# A nanobody against UPF0248 protein H5T46_05130

The surface this nanobody covers on UPF0248 protein H5T46_05130 combines strands bearing hydrophobic side chains with a neighbouring loop and helix rich in arginine and histidine.

Target sequence: MIKSKNPRDIINEIKWRGLSLEDCEIVYLHRGAPGDRKVVRATEVEKIEGGFMLIGGTMIPFHRILEIRFKGETVFERRRA

Starting nanobody: QVQLQESGGGLVQPGGSLRLSCAASGSISGIDEIGWYRQVPGKERELVATIDIDGERVFADSARGRFTISRGNAKNTVYLQMNNLKPEDTAVYYCWSLVSRGRMSNTWGQGTQVTVSS

Folding the sequences together gives this model.
Amino acid sequence: MIKSKNPRDIINEIKWRGLSLEDCEIVYLHRGAPGDRKVVRATEVEKIEGGFMLIGGTMIPFHRILEIRFKGETVFERRRA
Amino acid sequence: QVQLQESGGGLVQPGGSLRLSCAASGSISGIDEIGWYRQVPGKERELVATIDIDGERVFADSARGRFTISRGNAKNTVYLQMNNLKPEDTAVYYCWSLVSRGRMSNTWGQGTQVTVSS
């Protein structure tokens, strides 16, 4: 059971508890993509720095994160309609 | 390519105010979000404030209530109004943009120094 509530702490909790980042999916805002969103596995996060995550050489702010899933269970969700 | 040019940094007393400007040029139609990050030597860069194409604003906790972010009349300029400045606000402030044209990418300015001296 993931206890942390914000994206940075959730990712750090998975790491320090020795859980698998492969089981963690991150959904973030990507205008122009299908559904205006993109899904990546947490293993694709190269670095976390100062409120953003580095993916594919691009720094994506945490506030763009819409949902995080761990083993299929939603552990973070940004406000719905 | 997008180019970002910062201005407005300087030396200010605690409690004072500064207004930073960021002018975007080049292929600016792809800018999806623009704003400000800051860096103290030896530390990570950290978010200060951003504004996206829908007008959604995001602030760091340290900036909330003291800073505001706005777009200028020309649409390609972003301002950071910083009020009630504190010594811990001393940093290099970078304009930053997130460009979305299928694939996302970043553009960074060269930075402008803000020094709050007690």
């Amino acid at each position: 059971m993931i206890k942390s509530k914000n994206p940075r702490d959730i990712i750090n909790e998975i790491k320090w508890r020795g859980l698998s980042l492969e089981d963690c999916e991150i959904v973030y805002l990507h205008r122009g993509a299908p559904g205006d969103r993109k899904v990546v596995r947490a293993t694709e996060v190269e670095k976390i720095e100062g409120g953003f995550m580095l993916i594919g050489g691009t720094m994506i702010p945490f506030h763009r994160i819409l949902e995080i899933r761990f083993k299929g269970e939603t552990v973070f969700e940004r406000r719905r309609a | 390519q997008v180019q970002l040019q910062e201005s407005g940094g300087g030396l200010v007393q605690p409690g004072g105010s500064l207004r930073l400007s960021c002018a975007a040029s080049g292929s600016i139609s792809g800018i999806d979000e623009i704003g400000w990050y800051r860096q103290v030597p030896g530390k990570e860069r950290e978010l200060v404030a951003t504004i996206d194409i829908d007008g959604e604003r995001v602030f760091a906790d340290s900036a909330r209530g003291r800073f505001t972010i706005s777009r200028g009349n020309a649409k390609n300029t972003v301002y950071l109004q910083m009020n009630n400045l504190k010594p811990e606000d001393t940093a290099v402030y970078y304009c930053w943009s997130l460009v979305s044209r299928g694939r996302m990418s970043n553009t960074w300015g060269q930075g402008t120094q803000v020094t709050v001296s007690s």

Both chains are numbered sequentially, without an antibody numbering scheme. All structures and outcomes here are computed, and none has been checked by experiment.

At the start, the binder's Asp32, Glu33, Asp52 and Asp54 face the target's Arg31 and Arg64. CDR3 lies across target residues Thr58 to Pro61, and framework aromatics rest on the target's Phe52. Each variant is compared with its parent, the best design so far.

## L98F, M104N and N106M

These CDR3 substitutions are predicted to make the binder inferior to the parent. Phe98 adds the target's Pro61 to its Arg64 contact, but Asn104 loses methionine's packing on target His30 and its backbone hydrogen bond to Thr58. Met106 lies against the target's Phe52 and Met59 without asparagine's hydrogen bond to the Met59 backbone. The lost bonds may matter, although no single substitution can be blamed.

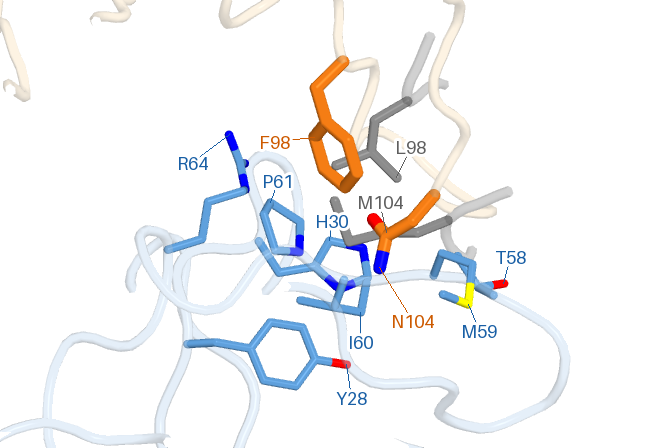
M104N and L98F near target His30, Thr58, Ile60, Pro61 and Arg64, with old side chains gray, new ones orange and target residues blue. Here and below, any dashes link polar atoms that lie close in one sampled model; a bond that most other predictions lack is treated as absent in the text.

## W96L

With W96L in CDR3, binding is expected to be comparable. Tryptophan covers the target's Pro61, whereas leucine touches its Phe52. One hydrophobic contact seems to compensate for another, and the parent keeps Trp96.

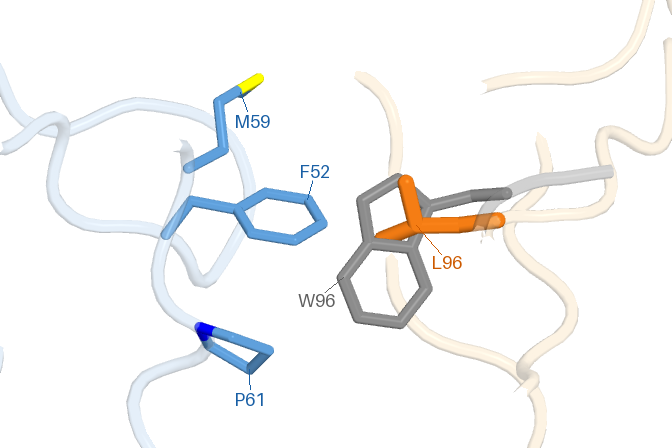
W96L beside target Phe52, Met59 and Pro61.

## V58S, R103N and N106A

Versus the parent, this variant is modelled as the weaker binder. Ser58 in CDR2 still meets the target's His63, and Asn103 gives up only a glancing contact with target Gly56. Ala106 loses the hydrogen bond to the target's Met59 backbone and most of the packing there, making it a plausible but unproven cause.

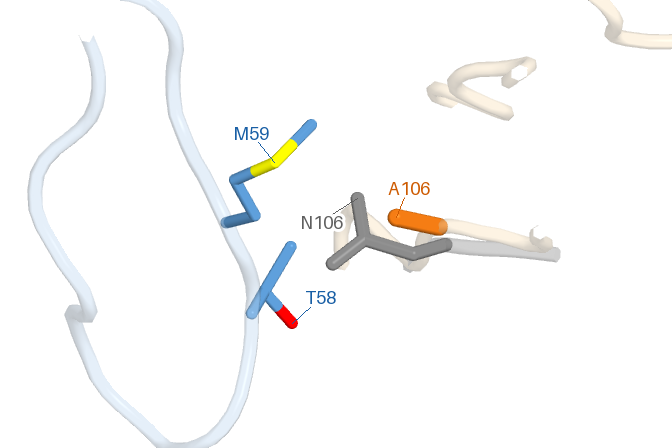
N106A beside target Thr58 and Met59.

## N106Y

On its own, N106Y pushes predicted binding downward. Tyrosine lies against the target's Phe52 and Met59, but the hydrogen bond to the Met59 backbone disappears, as does the one from binder Met104 to target Thr58. A small amide can pair with exposed backbone along a strand, and added bulk apparently cannot make up for that.

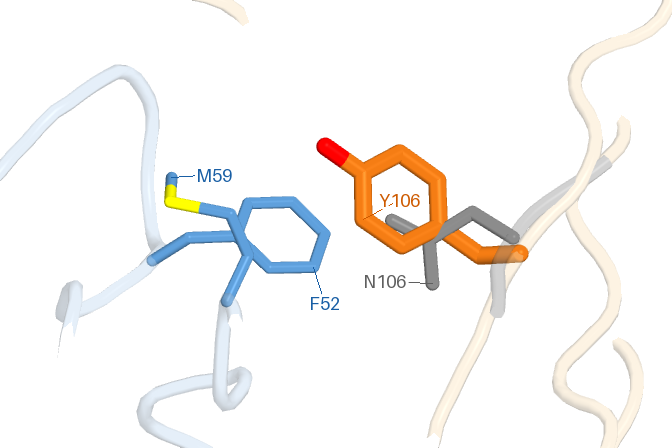
N106Y near target Phe52 and Met59, with the old binder laid onto the new pose.

## D52E

In terms of predicted binding, D52E leaves the binder on par with the parent. Both acids form a salt bridge from CDR2 to the target's Arg31, whose flexible side chain presumably accommodates the extra length. Asp52 stays.

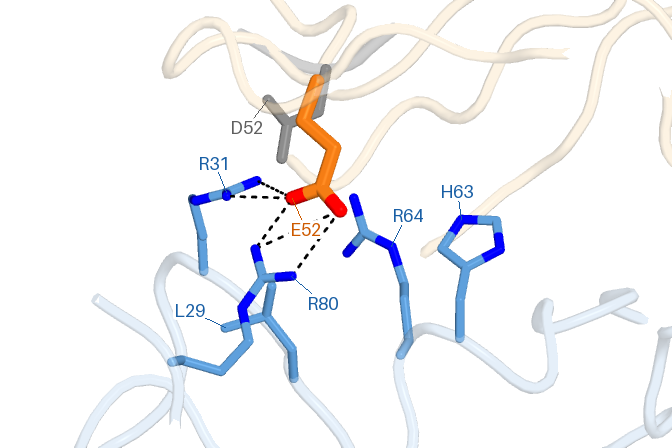
D52E among target Leu29, Arg31, His63 and Arg64.

## E33D, V99I and S100E

If these substitutions are made, binding is expected to be poorer. Asp33 in CDR1 keeps the hydrogen bond to target His63 and the salt bridge to Arg64, but no longer packs against the histidine. In CDR3, residue 99 has no lasting contact either way, while Glu100 gains contacts with the target's His30, Arg31 and Arg64.

Elsewhere, binder Glu44 loses its hydrogen bond to target Gly50 and approaches the like-charged Glu49. These costs may outweigh the gains, but their source is unresolved.

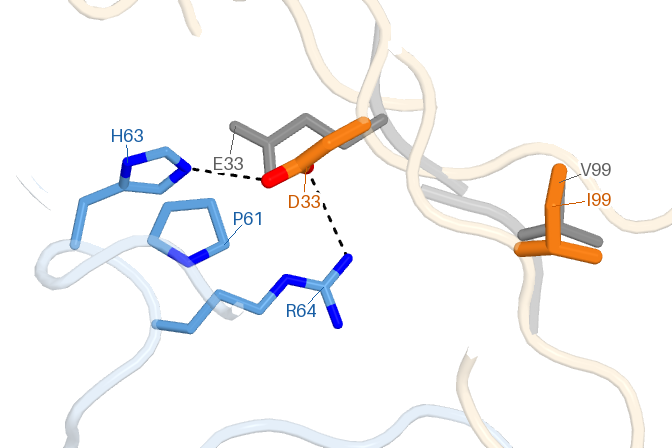
E33D and V99I with target Pro61, His63 and Arg64.

## L98I

Against the parent, L98I is computed to give an equally good binder. Isoleucine keeps the contact with target Arg64 and adds Pro61, while binder Met104 slips off target Ile60. The exchange appears to balance out, and Leu98 remains.

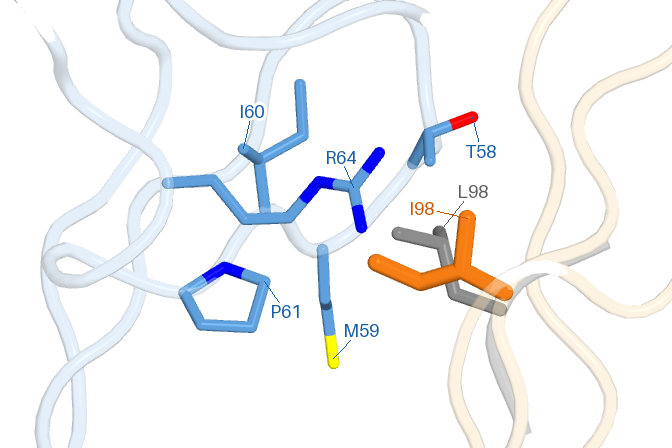
L98I near target Ile60, Pro61 and Arg64.

## D52Y

D52Y moves predicted binding upward, and this variant becomes the parent. The salt bridge to target Arg31 gives way to packing on Leu29. The binder's Tyr37, Leu47 and Thr50 also engage target His63, although a few other contacts fade.

Binder Asp32 and Asp54 already pair with that arginine, so a third acid may be worth less than a side chain that covers nonpolar surface.

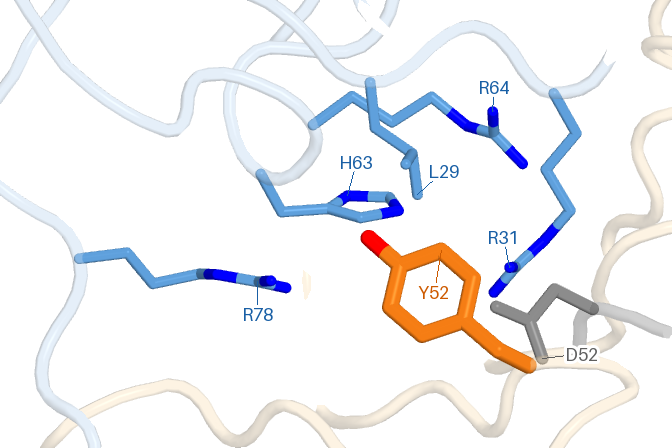
D52Y among target Leu29, Arg31, His63 and Arg64.

## D32Y, V58E and L98Y

Together, these substitutions are predicted to make the binder far inferior to the parent. No reliable binding arrangement emerges, so the new contacts are unknown. In the parent, Asp32 forms salt bridges to target Arg31 and Arg64, Val58 only grazes target His63 and Arg78, and Leu98 rests on target Pro61 and Arg64. Losing the acid is one possible cause and crowding by tyrosine another.

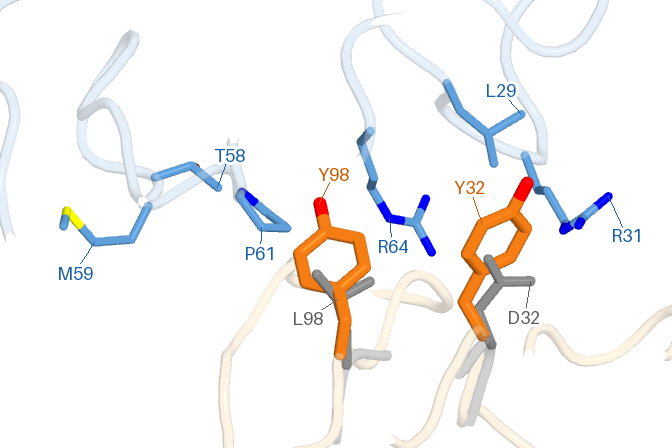
D32Y and L98Y near target Arg31, Pro61 and Arg64, with the variant laid onto the earlier design's pose.

## E33T

With E33T, binding is expected to be much poorer. Glutamate packs against and hydrogen-bonds to target His63 while forming a salt bridge to Arg64. Threonine, short and neutral, holds neither residue. The whole binder shifts, and its Glu44 loses a salt bridge to target Arg8 and nears Glu49. Glu33 therefore seems to help set the binding orientation.

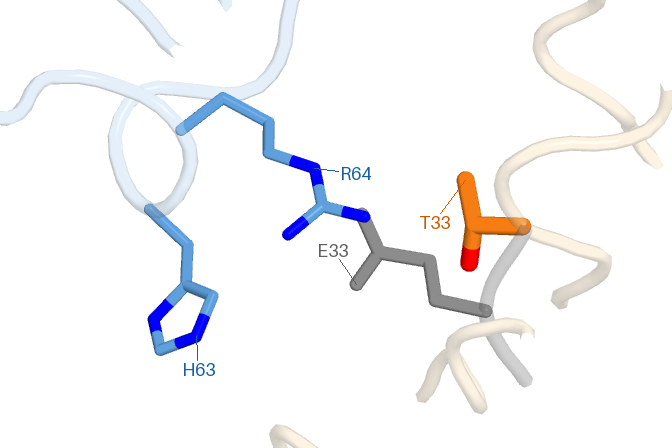
E33T beside target His63 and Arg64.

## S29F, L98Y and N106E

Relative to the parent, this variant is modelled as a far weaker binder, with no trustworthy placement on the target. Ser29 in CDR1 has no regular contact to lose. The other substitutions replace the leucine on target Pro61 and Arg64 and the asparagine bonded to the target's Met59 backbone. Glutamate cannot donate a hydrogen bond as asparagine can, but the individual effects cannot be separated.

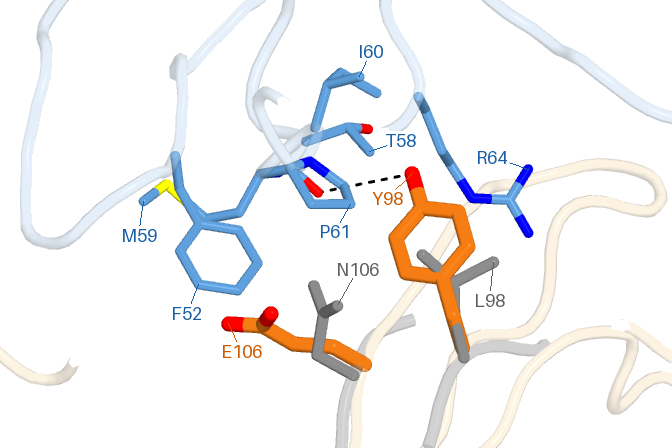
L98Y and N106E near target Phe52, Met59, Pro61 and Arg64.

## Y52M

Basically, Y52M leaves predicted binding where it is. Methionine packs on the target's His63 instead of Leu29, and several neighbouring contacts are exchanged. Since it matches tyrosine, whereas glutamate only matches aspartate, the position seems to prefer a large uncharged side chain, aromatic or not. Tyr52 is retained.

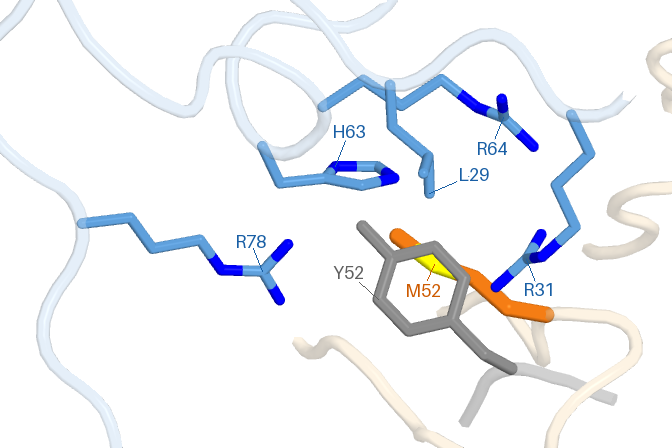
Y52M among target Leu29, Arg31 and His63.

## N106L

N106L is predicted to make the binder inferior to the parent. Leucine touches the target's Phe52 but gives up the hydrogen bond to the Met59 backbone. Because it is close to asparagine in size, the result points to the missing polar group more clearly than the tyrosine substitution does.

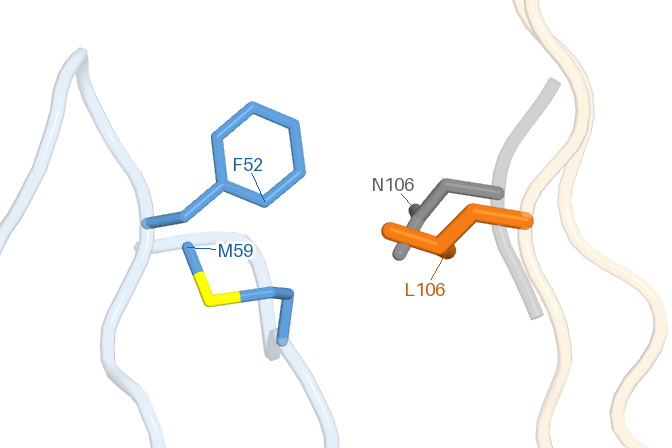
N106L beside target Phe52 and Met59.

## E56Q

If E56Q is made in CDR2, binding is expected to be comparable. Neither side chain holds a persistent target contact, so the charge seems to matter little in this parent. Glu56 stays.

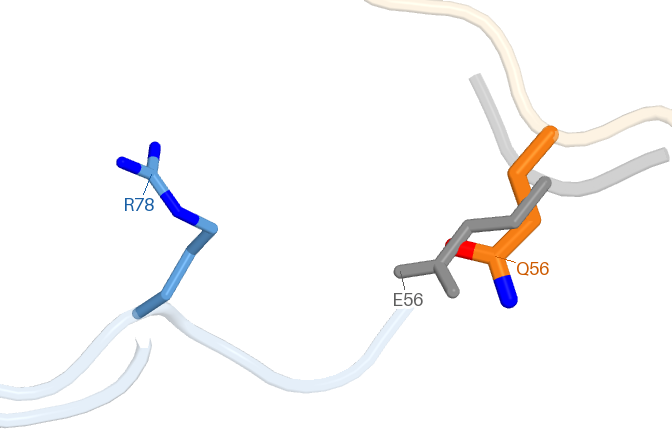
E56Q with target Arg78.

## D32P, Y52F and S100R

Versus the parent, this variant is computed to be a much weaker binder, and its position on the target is uncertain. Pro32 removes the acid serving target Arg31 and Arg64 and constrains the CDR1 backbone. Arg100 puts a positive charge where serine brushes those same arginines. Binder Phe52 merely drops the hydroxyl from the ring on target Leu29. Either charge change could be responsible, though nothing is isolated.

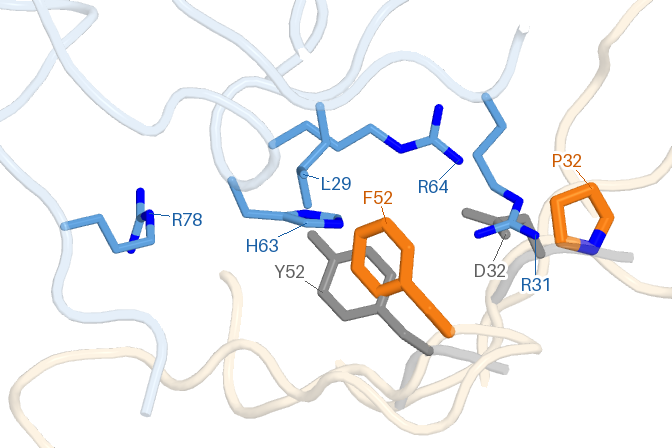
Y52F and D32P near target Leu29, Arg31 and Arg64.

## I53V

I53V moves predicted binding neither up nor down. Both side chains pack from CDR2 against the target's Arg31, so isoleucine's extra carbon appears dispensable. The parent keeps Ile53.

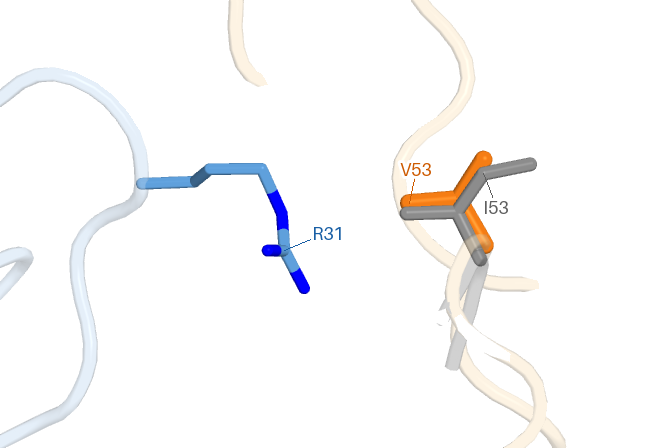
I53V beside target Arg31.

## L98S, S100V and M104L

These CDR3 substitutions are predicted to make the binder superior to the parent, and all are carried forward. Ser98 withdraws from target Pro61 and only skims Arg64. Val100 packs against target His30, which serine hardly reaches. Leu104 keeps methionine's contacts with target Thr58, Ile60 and Arg64 but leaves His30.

The loop may fit better with valine taking over the histidine contact. The contacts do not explain how serine would help, however, and credit belongs to the combination.

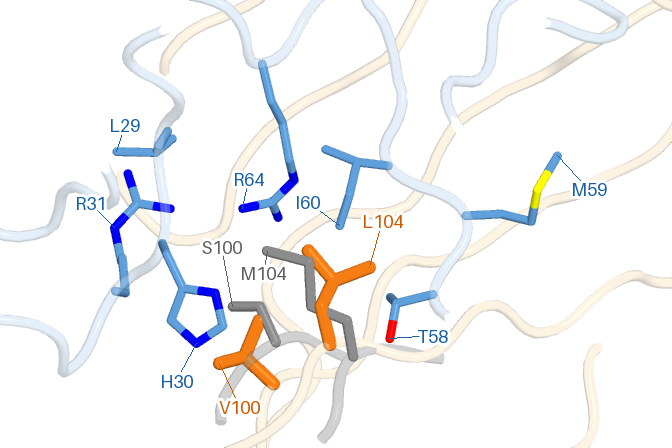
M104L and S100V near target His30, Thr58, Ile60 and Arg64.

## D32I

With D32I, binding is expected to be far poorer, and no dependable complex is obtained. Isoleucine cannot replace aspartate's salt bridges to target Arg31 and Arg64. This single substitution suggests that the acid is an anchor, consistent with the large predicted losses in the variants containing D32Y or D32P.

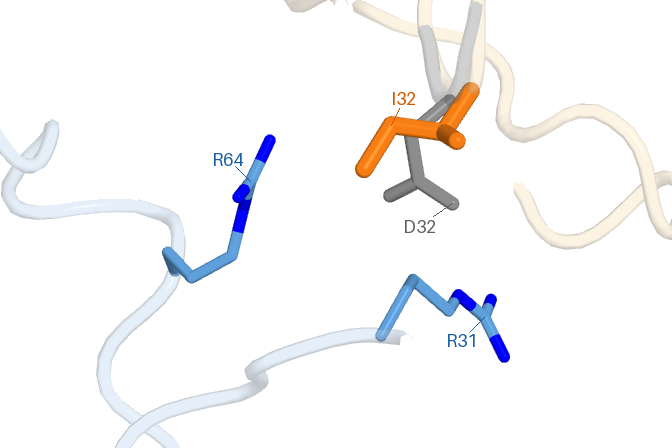
D32I beside target Arg31 and Arg64.

## The resulting design

The best design overall carries D52Y, L98S, S100V and M104L. It is predicted to bind far better than the starting nanobody, and its interface is modelled with confidence.

Final nanobody: QVQLQESGGGLVQPGGSLRLSCAASGSISGIDEIGWYRQVPGKERELVATIYIDGERVFADSARGRFTISRGNAKNTVYLQMNNLKPEDTAVYYCWSSVVRGRLSNTWGQGTQVTVSS

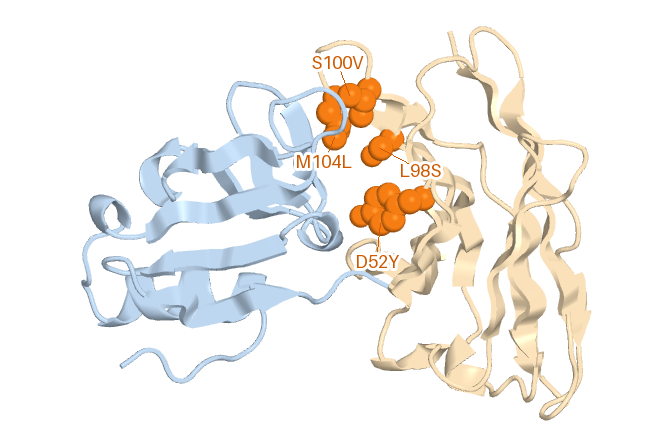
The whole final complex, with the target pale blue, the binder pale orange and the side chains that differ from the start as orange spheres.

## What this target wants from a binder

The predictions favor acids at the binder's CDR1 positions 32 and 33: aspartate pairing with target Arg31 and Arg64, and glutamate engaging His63 and Arg64. They also favor asparagine at binder position 106, hydrogen-bonded to the target's Met59 backbone. Every variant that replaces one of these residues is predicted to bind less well.

Around these anchors, the models favor packing. Binder position 52 suits a large uncharged residue such as tyrosine or methionine, and Tyr52 ends up against target Leu29, Arg31 and Arg64. In CDR3, Val100 on target His30 and Leu104 on target Thr58, Ile60 and Arg64 are favored as a set with Ser98. The binder's Tyr37 and Trp108 cover target Phe52, although neither is varied here. Binder positions 53, 56 and 96 tolerate the substitutions tried.

The predictions argue against neutralizing the CDR1 acids or trading the hydrogen bond at binder position 106 for hydrophobic contact. Aromatics at binder position 98 and charges at 100 also deserve caution, though they appear only alongside other substitutions.